# Fitting a nanobody to an SHSP domain

How can flexible loops grip a surface that mixes oily side chains, strand backbone and charged groups? That is the problem posed by this SHSP domain-containing protein from Flammeovirga. All structures and binding effects here are computed, not measured.

Target: MSDVVNVLDTVNPLDAQVPMNVKEYAEGFTVEIVIPGVKKEDVEIAIDQNKLVVTYKHTEVEQEGVTYLKREFVGKDFKRSFTLPNNINVEGINASYDDGILSVVLPKNTPAEKKTIEIS

Starting nanobody: QVQLQESGGGLVQAGGSLRLSCAVSGSNSIYLREGWYRQAPGKQREFVASIYFEGNTEYRDSVKGRFTISRDNAKNTVYLQMNSLKPEDTAVYYCNALALELGDDITLEYYWGQGTQVTVSS

Co-folded model of the target and the binder:
């Protein structure tokens, strides 16, 4: 009896690899997350303090007369949480989904470029 | 959790050299940018140098050509080689990192060391 298991269905990229880009600007960050094969309306993004939660609820579509001969990915629910630094303007966070990429814009709080607090 | 520990500060004569070290520890993390900041008494903390995940470096103009930031990936340590030191380089030097901590939650956060004093005398 072999202990070797076919890992195709047992490998979960959620833990081992997060396919994402992190871009930084003076004004903030953009996080790009690869989430293929979902509809925009099925993606929910919530903010709780500094925690960003991305949730996708999969809608299974029954297909009559279909046999998968090869299936390397399946639709399923997922939830991914991000804890953000405290210099993020949470009220300005926005997101878009296009071509399989979820883009989340994380604006920084206004840079302290001048603000001289005078004591008279 | 990511932790940063500086060492190598001290007293040095003008024109001298020091090398600061920042030991970076933490499991399951990607260090997007590491760097050095400094703060003299009564002044704002200011950028000194940074090294990016890809190896690019940036320097404050006033230290360019005198300071060199580098990374030893095997030791997980960031260095700041400071040459031709001037009295105006006197400050507490802080190591800083922007990192992703990977886990059930992904954490994007800044981390700071406790600082090491550098004093340059005339």
């Amino acid at each position: 009896m072999s202990d070797v298991v076919n890992v195709l269905d047992t490998v979960n990229p959620l833990d081992a690899q997060v396919p994402m880009n992190v871009k930084e600007y003076a004004e903030g960050f953009t996080v790009e997350i690869v989430i293929p094969g979902v509809k925009k309306e099925d993606v929910e993004i919530a903010i709780d303090q500094n925690k960003l939660v991305v949730t996708y609820k999969h809608t299974e579509v029954e297909q009559e007369g279909v046999t998968y001969l090869k299936r390397e990915f399946v639709g399923k629910d997922f939830k991914r949480s991000f804890t953000l630094p405290n210099n993020i303007n949470v009220e300005g966070i926005n997101a878009s989904y296009d071509d399989g990429i979820l883009s989340v814009v994380l604006p920084k709080n206004t840079p302290a470029e001048k603000k001289t607090i005078e004591i008279s | 959790q990511v932790q940063l520990q500086e060492s190598g500060g001290g007293l040095v004569q003008a024109g001298g050299s020091l090398r600061l070290s920042c030991a970076v520890s933490g499991s399951n993390s990607i260090y997007l940018r590491e760097g050095w900041y400094r703060q003299a008494p009564g002044k704002q903390r200011e950028f000194v140098a940074s090294i990016y995940f890809e190896g690019n470096t940036e320097y404050r103009d006033s230290v360019k050509g005198r300071f060199t930031i580098s990374r030893d990936n095997a030791k997980n340590t960031v260095y700041l080689q400071m040459n031709s030191l001037k009295p105006e380089d006197t400050a507490v030097y802080y190591c800083n990192a922007l990192a992703l901590e990977l886990g059930d939650d992904i954490t994007l956060e800044y981390y700071w060391g406790q600082g090491t004093q550098v004093t340059v005398s005339s």

Numbering runs sequentially along each chain, without an antibody scheme. Every edit is in the binder, and each variant is compared with the parent sequence, the best design so far.

## 1. Leu108Phe/Glu109Asp

Should Leu108Phe/Glu109Asp be a priority for making? Yes, predicted binding rises.

In CDR3, Leu108 lies against the target's Phe29 and Pro85. Phenylalanine keeps these contacts and the backbone hydrogen bond to target Thr83, and also reaches Val22 and Leu106, plausibly filling the hydrophobic patch better. The shorter Asp109 only grazes Pro85, the pose shifts, and binder Ile106 leaves target Met20. Both edits enter the parent sequence.

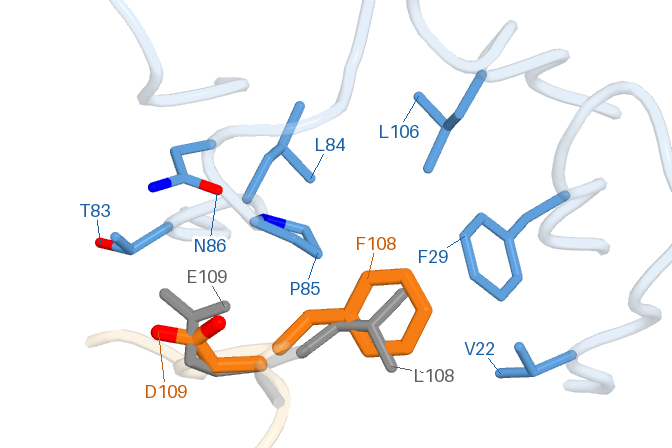
Leu108Phe/Glu109Asp, with old side chains gray, new ones orange, and target residues including Val22, Phe29, Pro85 and Leu106 blue. Dashes in these pictures mark polar contacts in a single prediction; the text goes by what most predictions agree on, which may be fewer bonds.

## 2. Ile106Pro/Phe108Tyr

Is Ile106Pro/Phe108Tyr a stronger binder, a weaker one, or no different? Much weaker, by prediction.

No reliable pose emerges. In the parent sequence, Ile106 packs against target Arg80 and Phe82 and hydrogen-bonds through its backbone to Ser81 and Thr83. Proline lacks the amide hydrogen for such pairing, while Tyr108 brings a hydroxyl to an oily patch. Either could be responsible.

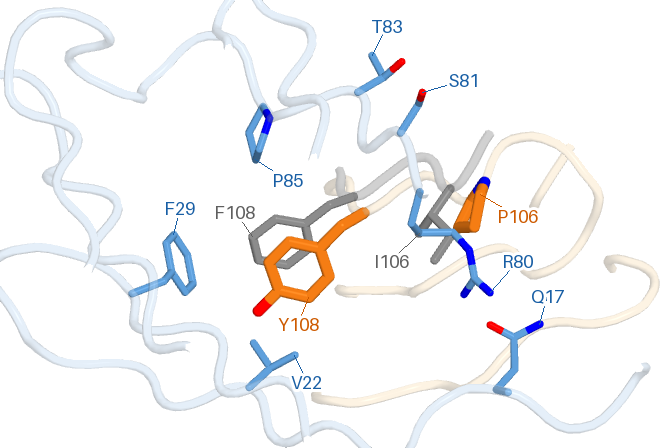
Ile106Pro/Phe108Tyr laid onto the parent's pose, near target Phe29, Arg80, Ser81 and Thr83.

## 3. Ile106Val/Tyr110Met

Would Ile106Val/Tyr110Met hurt how the binder sticks? Yes, it is predicted to hurt badly.

The model cannot place this variant with confidence. Valine shortens the side chain facing target Arg80 and Phe82. Methionine removes the CDR3 tyrosine that rests on target Pro85 and hydrogen-bonds to Asn87. The two effects cannot be separated.

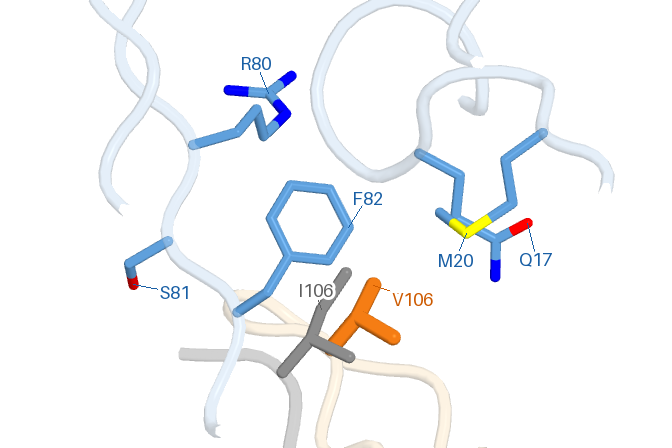
Ile106Val beside target Met20, Arg80 and Phe82.

## 4. Glu58Arg/Thr107Ile

Is Glu58Arg/Thr107Ile a good or bad idea? Good, as predicted affinity rises.

The contacts do not explain why. Position 58 in CDR2 has no steady target contact before or after, and either residue at 107 just brushes target Thr83. Nearby, binder Asp105 trades its salt bridge with target Lys51 for a hydrogen bond to Thr83. Both edits carry forward.

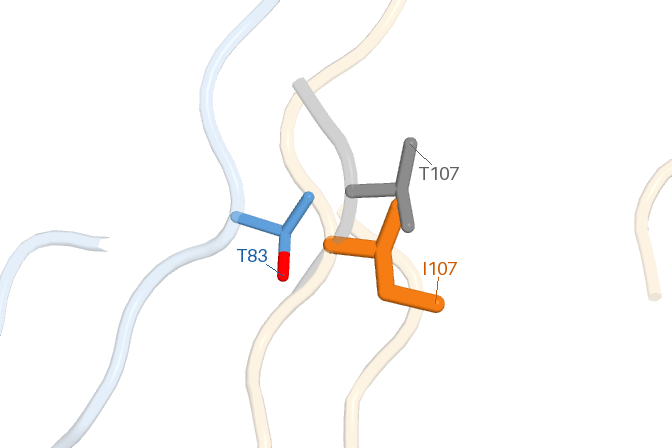
Thr107Ile next to target Thr83.

## 5. Arg33Lys/Leu98Pro

What does Arg33Lys/Leu98Pro do to binding? Computed binding becomes far weaker.

Arg33 in CDR1 forms a salt bridge with target Glu24, and Leu98 in CDR3 sits against target Phe29. The variant has no dependable pose. Lysine preserves the charge, so proline, which restricts the backbone and removes leucine's reach, is the likelier culprit.

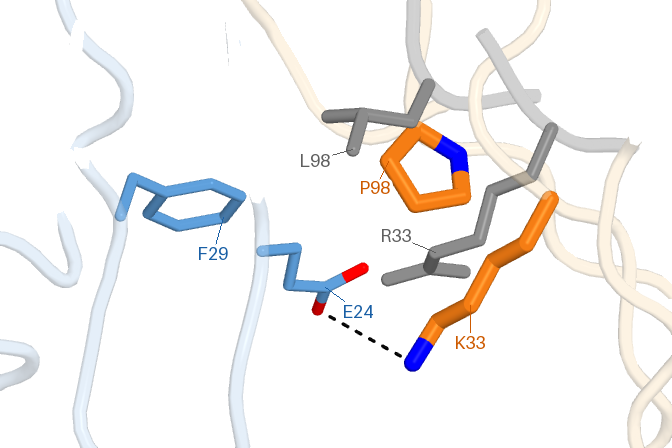
Arg33Lys/Leu98Pro with target Glu24 and Phe29.

## 6. Leu102Asn/Phe108Leu

Does Leu102Asn/Phe108Leu deserve priority? No, expected binding falls sharply.

Leu108 still meets target Val22, Phe29 and Pro85 but falls short of Leu106. CDR3 position 102, previously without a steady partner, now grazes target Gln17. Other contacts rearrange: binder Asp105 regains target Lys51, while Tyr110 stops packing against Asn87. The smaller side chain at 108 may contribute, though it hardly explains so large a drop.

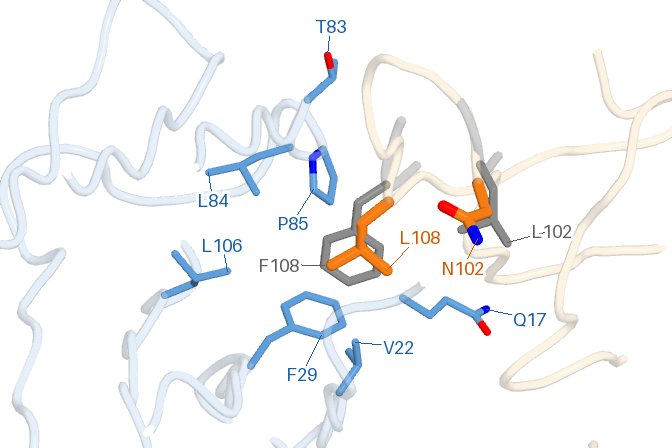
Leu102Asn/Phe108Leu near target Gln17, Val22, Phe29 and Leu106.

## 7. Glu54Asn/Phe108Leu

Where does Glu54Asn/Phe108Leu belong: stronger, weaker or unchanged? Among the predicted weaker binders.

Neither residue at CDR2 position 54 holds a steady contact. Leu108 keeps target Pro85 and the Thr83 backbone bond but loses Val22, Phe29 and Leu106, and binder Asp109 settles against Pro85. Both returns to leucine fare worse, suggesting that the patch prefers phenylalanine's larger surface.

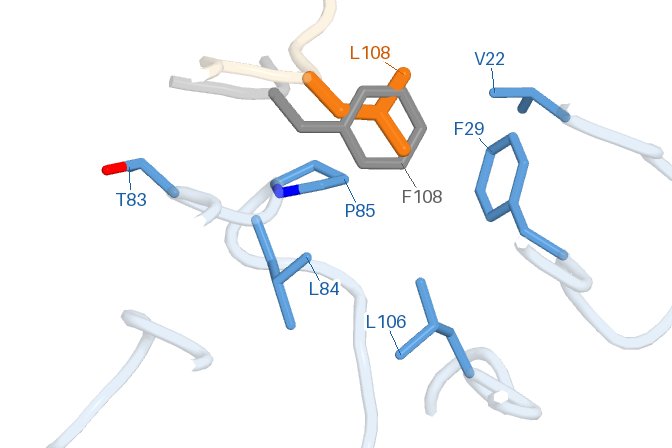
Phe108Leu among target Val22, Phe29, Pro85 and Leu106.

## 8. Asn28Gly/Leu98Asn

Would Asn28Gly/Leu98Asn harm binding? Yes, severely, according to the prediction.

No convincing pose is found. Asn28 in CDR1 has no steady contact to lose, although glycine could loosen the loop. Asn98 puts a polar amide where leucine covers target Phe29, probably a poor match for that ring.

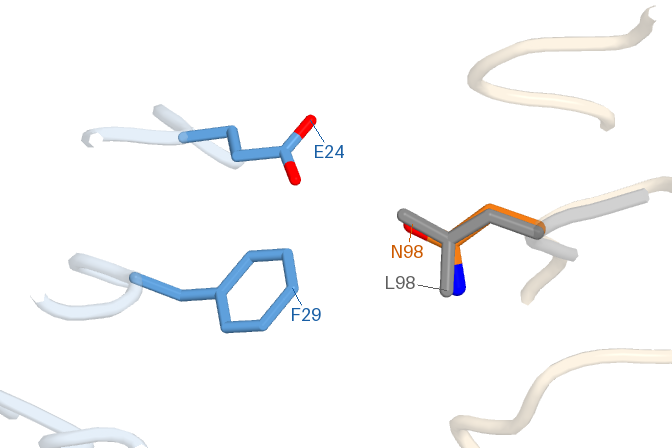
Leu98Asn near target Glu24 and Phe29.

## 9. Ile106Gly/Asp109Glu

Is Ile106Gly/Asp109Glu good or bad for binding? Bad, since modelled binding drops.

Gly106 retains the backbone bonds to target Ser81 and Thr83 but has no side chain for Arg80 and Phe82. Glu109 packs against Pro85. As the pose shifts, binder Leu100 reaches target Phe82 and Asp104 engages Arg80 and Ser81, but Phe108 leaves Val22 and Asp105 loses its Thr83 bond. Backbone pairing apparently benefits from side-chain packing beside it.

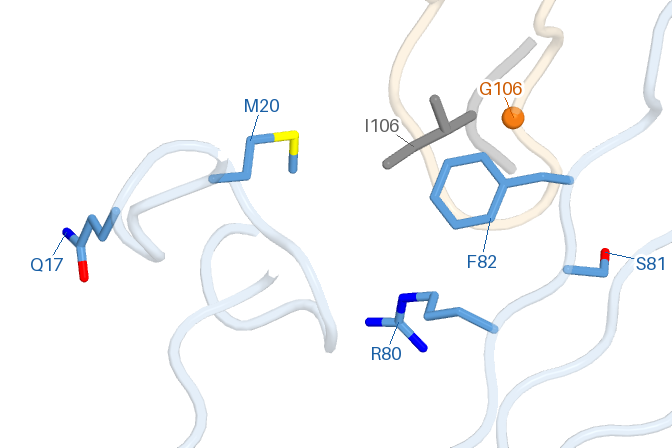
Ile106Gly facing target Arg80, Ser81 and Phe82.

## 10. Ser29Gly/Leu98Phe/Tyr110Trp

How does Ser29Gly/Leu98Phe/Tyr110Trp affect binding? It becomes much weaker in the model.

The pose is too uncertain to read. Binder Ser29 in CDR1 has no steady partner. Phe98 may crowd target Phe29, while Trp110 adds bulk by Pro85 and removes the hydroxyl available to Asn87. No single edit can be blamed.

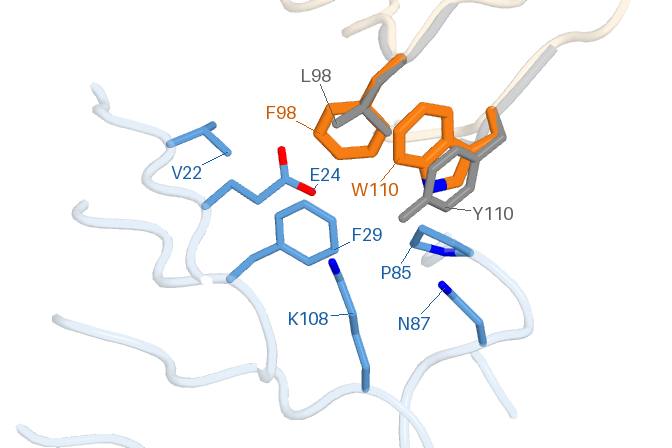
Leu98Phe/Tyr110Trp laid onto the parent's pose, near target Phe29, Pro85 and Asn87.

## 11. Arg33Glu/Asp105Ile

Should Arg33Glu/Asp105Ile be prioritized? No, predicted binding falls steeply.

The variant finds no trustworthy pose. Glu33 replaces the salt bridge to target Glu24 with a likely repulsion. In CDR3, isoleucine cannot offer the polar side chain with which Asp105 may hydrogen-bond to target Ser81 and Thr83. Charge reversal is a plausible cause, but is not tested alone.

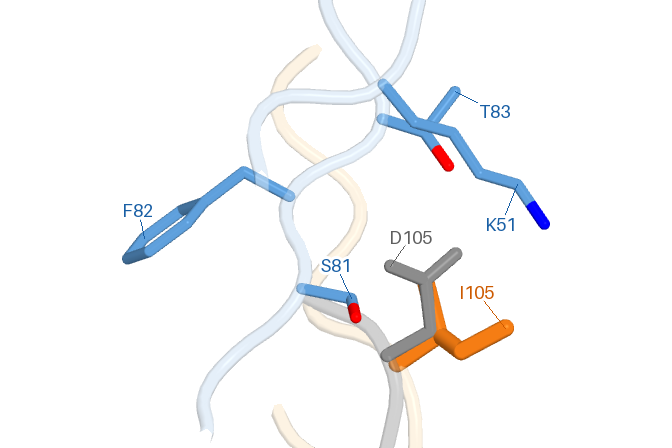
Asp105Ile beside target Lys51, Ser81, Phe82 and Thr83.

## 12. Phe53Arg/Glu54Arg/Asp105Val

Does Phe53Arg/Glu54Arg/Asp105Val count as stronger, weaker or unchanged? Stronger, as computed.

Two CDR2 positions without steady contacts now engage the target's acidic N-terminal stretch. Arg53 forms a salt bridge with Asp15 and a backbone hydrogen bond with Thr10, and Arg54 pairs with Asp9. Val105 gives up aspartate's hydrogen bonds and packs against target Ser81 and Phe82.

The pose shifts, bringing binder Ile30 and Leu102 onto target Leu14, and Leu100 onto Met20. Complementary charge and added packing may both help. All three edits join the parent sequence.

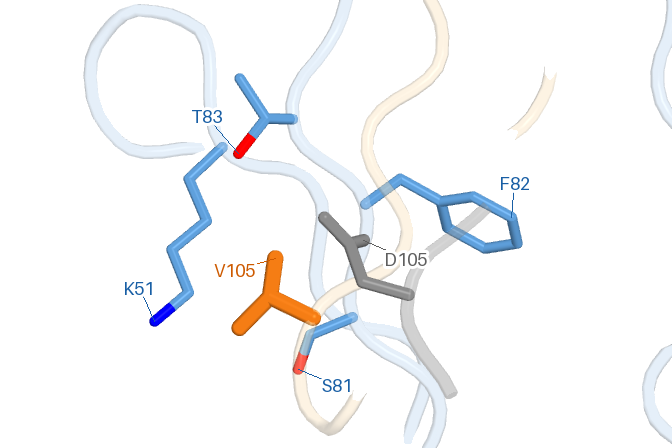
Asp105Val beside target Ser81, Phe82 and Thr83.

## 13. Asn28Leu/Arg33Lys/Arg53Tyr

Would Asn28Leu/Arg33Lys/Arg53Tyr weaken the grip? Yes, it is predicted to.

Lys33 keeps the salt bridge to target Glu24. Tyr53, however, loses the Thr10 bond and only skims Asp15, making the missing charge a reasonable explanation. Position 28 also loses its faint touch on target Leu14, and binder Tyr110 no longer packs against Asn87.

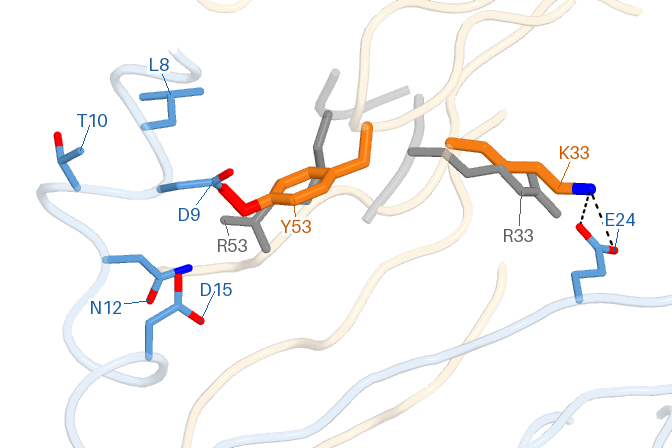
Arg33Lys/Arg53Tyr with target Thr10, Asp15 and Glu24.

## 14. Asn28Thr/Phe108His

Is Asn28Thr/Phe108His a good idea or a bad one? Bad, with a large drop in expected binding.

No pose is well supported. Asn28 has only marginal contact with target Leu14, so suspicion falls on His108. Its smaller, polar ring probably suits target Val22, Phe29, Pro85 and Leu106 poorly.

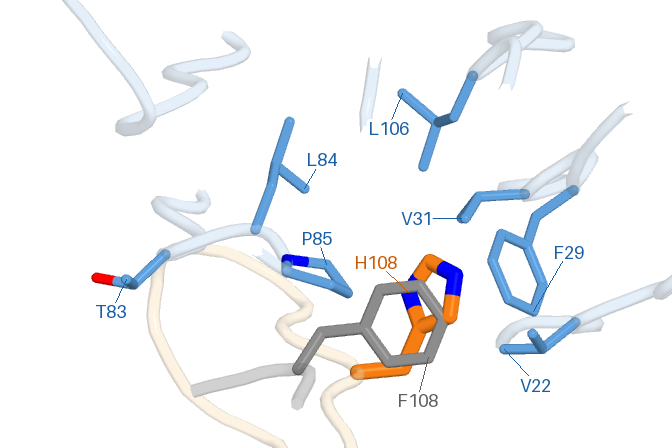
Phe108His laid onto the parent's pose, among target Val22, Phe29, Pro85 and Leu106.

## 15. Asn28Phe/Arg33Glu

What follows for binding from Asn28Phe/Arg33Glu? It is predicted to become far weaker.

The model again settles on no clear pose. Phe28 adds bulk at the rim near target Leu14, and Glu33 sets a negative charge opposite target Glu24. Both variants with Glu33 fare very poorly, consistent with repulsion.

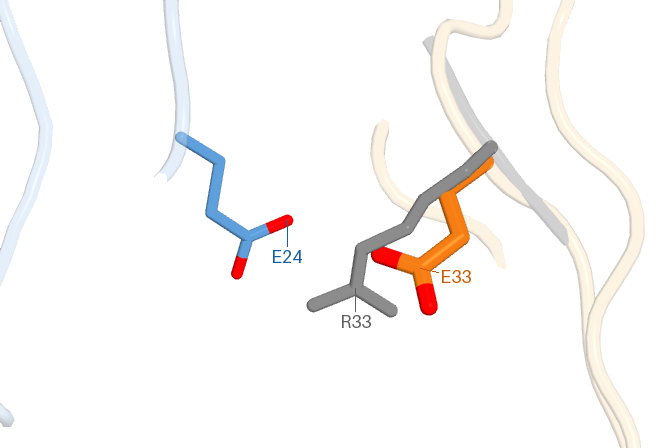
Arg33Glu laid onto the parent's pose, opposite target Glu24.

## What this target wants

The best design is variant 12, which carries Phe53Arg/Glu54Arg/Glu58Arg/Asp105Val/Thr107Ile/Leu108Phe/Glu109Asp. Its interface is confidently modelled, and its predicted binding is far better than the start's.

Final nanobody: QVQLQESGGGLVQAGGSLRLSCAVSGSNSIYLREGWYRQAPGKQREFVASIYRRGNTRYRDSVKGRFTISRDNAKNTVYLQMNSLKPEDTAVYYCNALALELGDVIIFDYYWGQGTQVTVSS

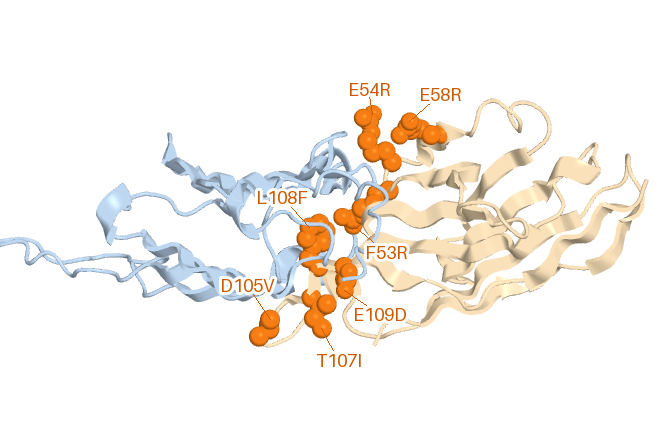
The final complex, target pale blue and binder pale orange, with side chains that differ from the start as orange spheres.

The predictions favor a CDR3 that pairs its backbone with target Ser81 and Thr83, supported by hydrophobic side chains. Binder Phe108 fills the patch of Val22, Phe29, Pro85 and Leu106, Ile106 covers Val18, Arg80 and Phe82, and Val105 lies on Ser81 and Phe82. Leu98 against target Phe29 and Tyr110 against Pro85 and Asn87 look worth keeping.

Around this core, they favor positive charge at binder positions 33, 53 and 54, facing target Glu24, Asp15 and Asp9. Binder Ile30, Leu32, Leu100 and Leu102 add nonpolar contact with target Leu14, Val18, Met20 and Val22.

They disfavor an acid at 33, a smaller or more polar residue at 108, shrinking Ile106 or making it proline, and the replacements tried for Leu98 and Tyr110. Because every variant combines edits, each single-position preference remains an inference.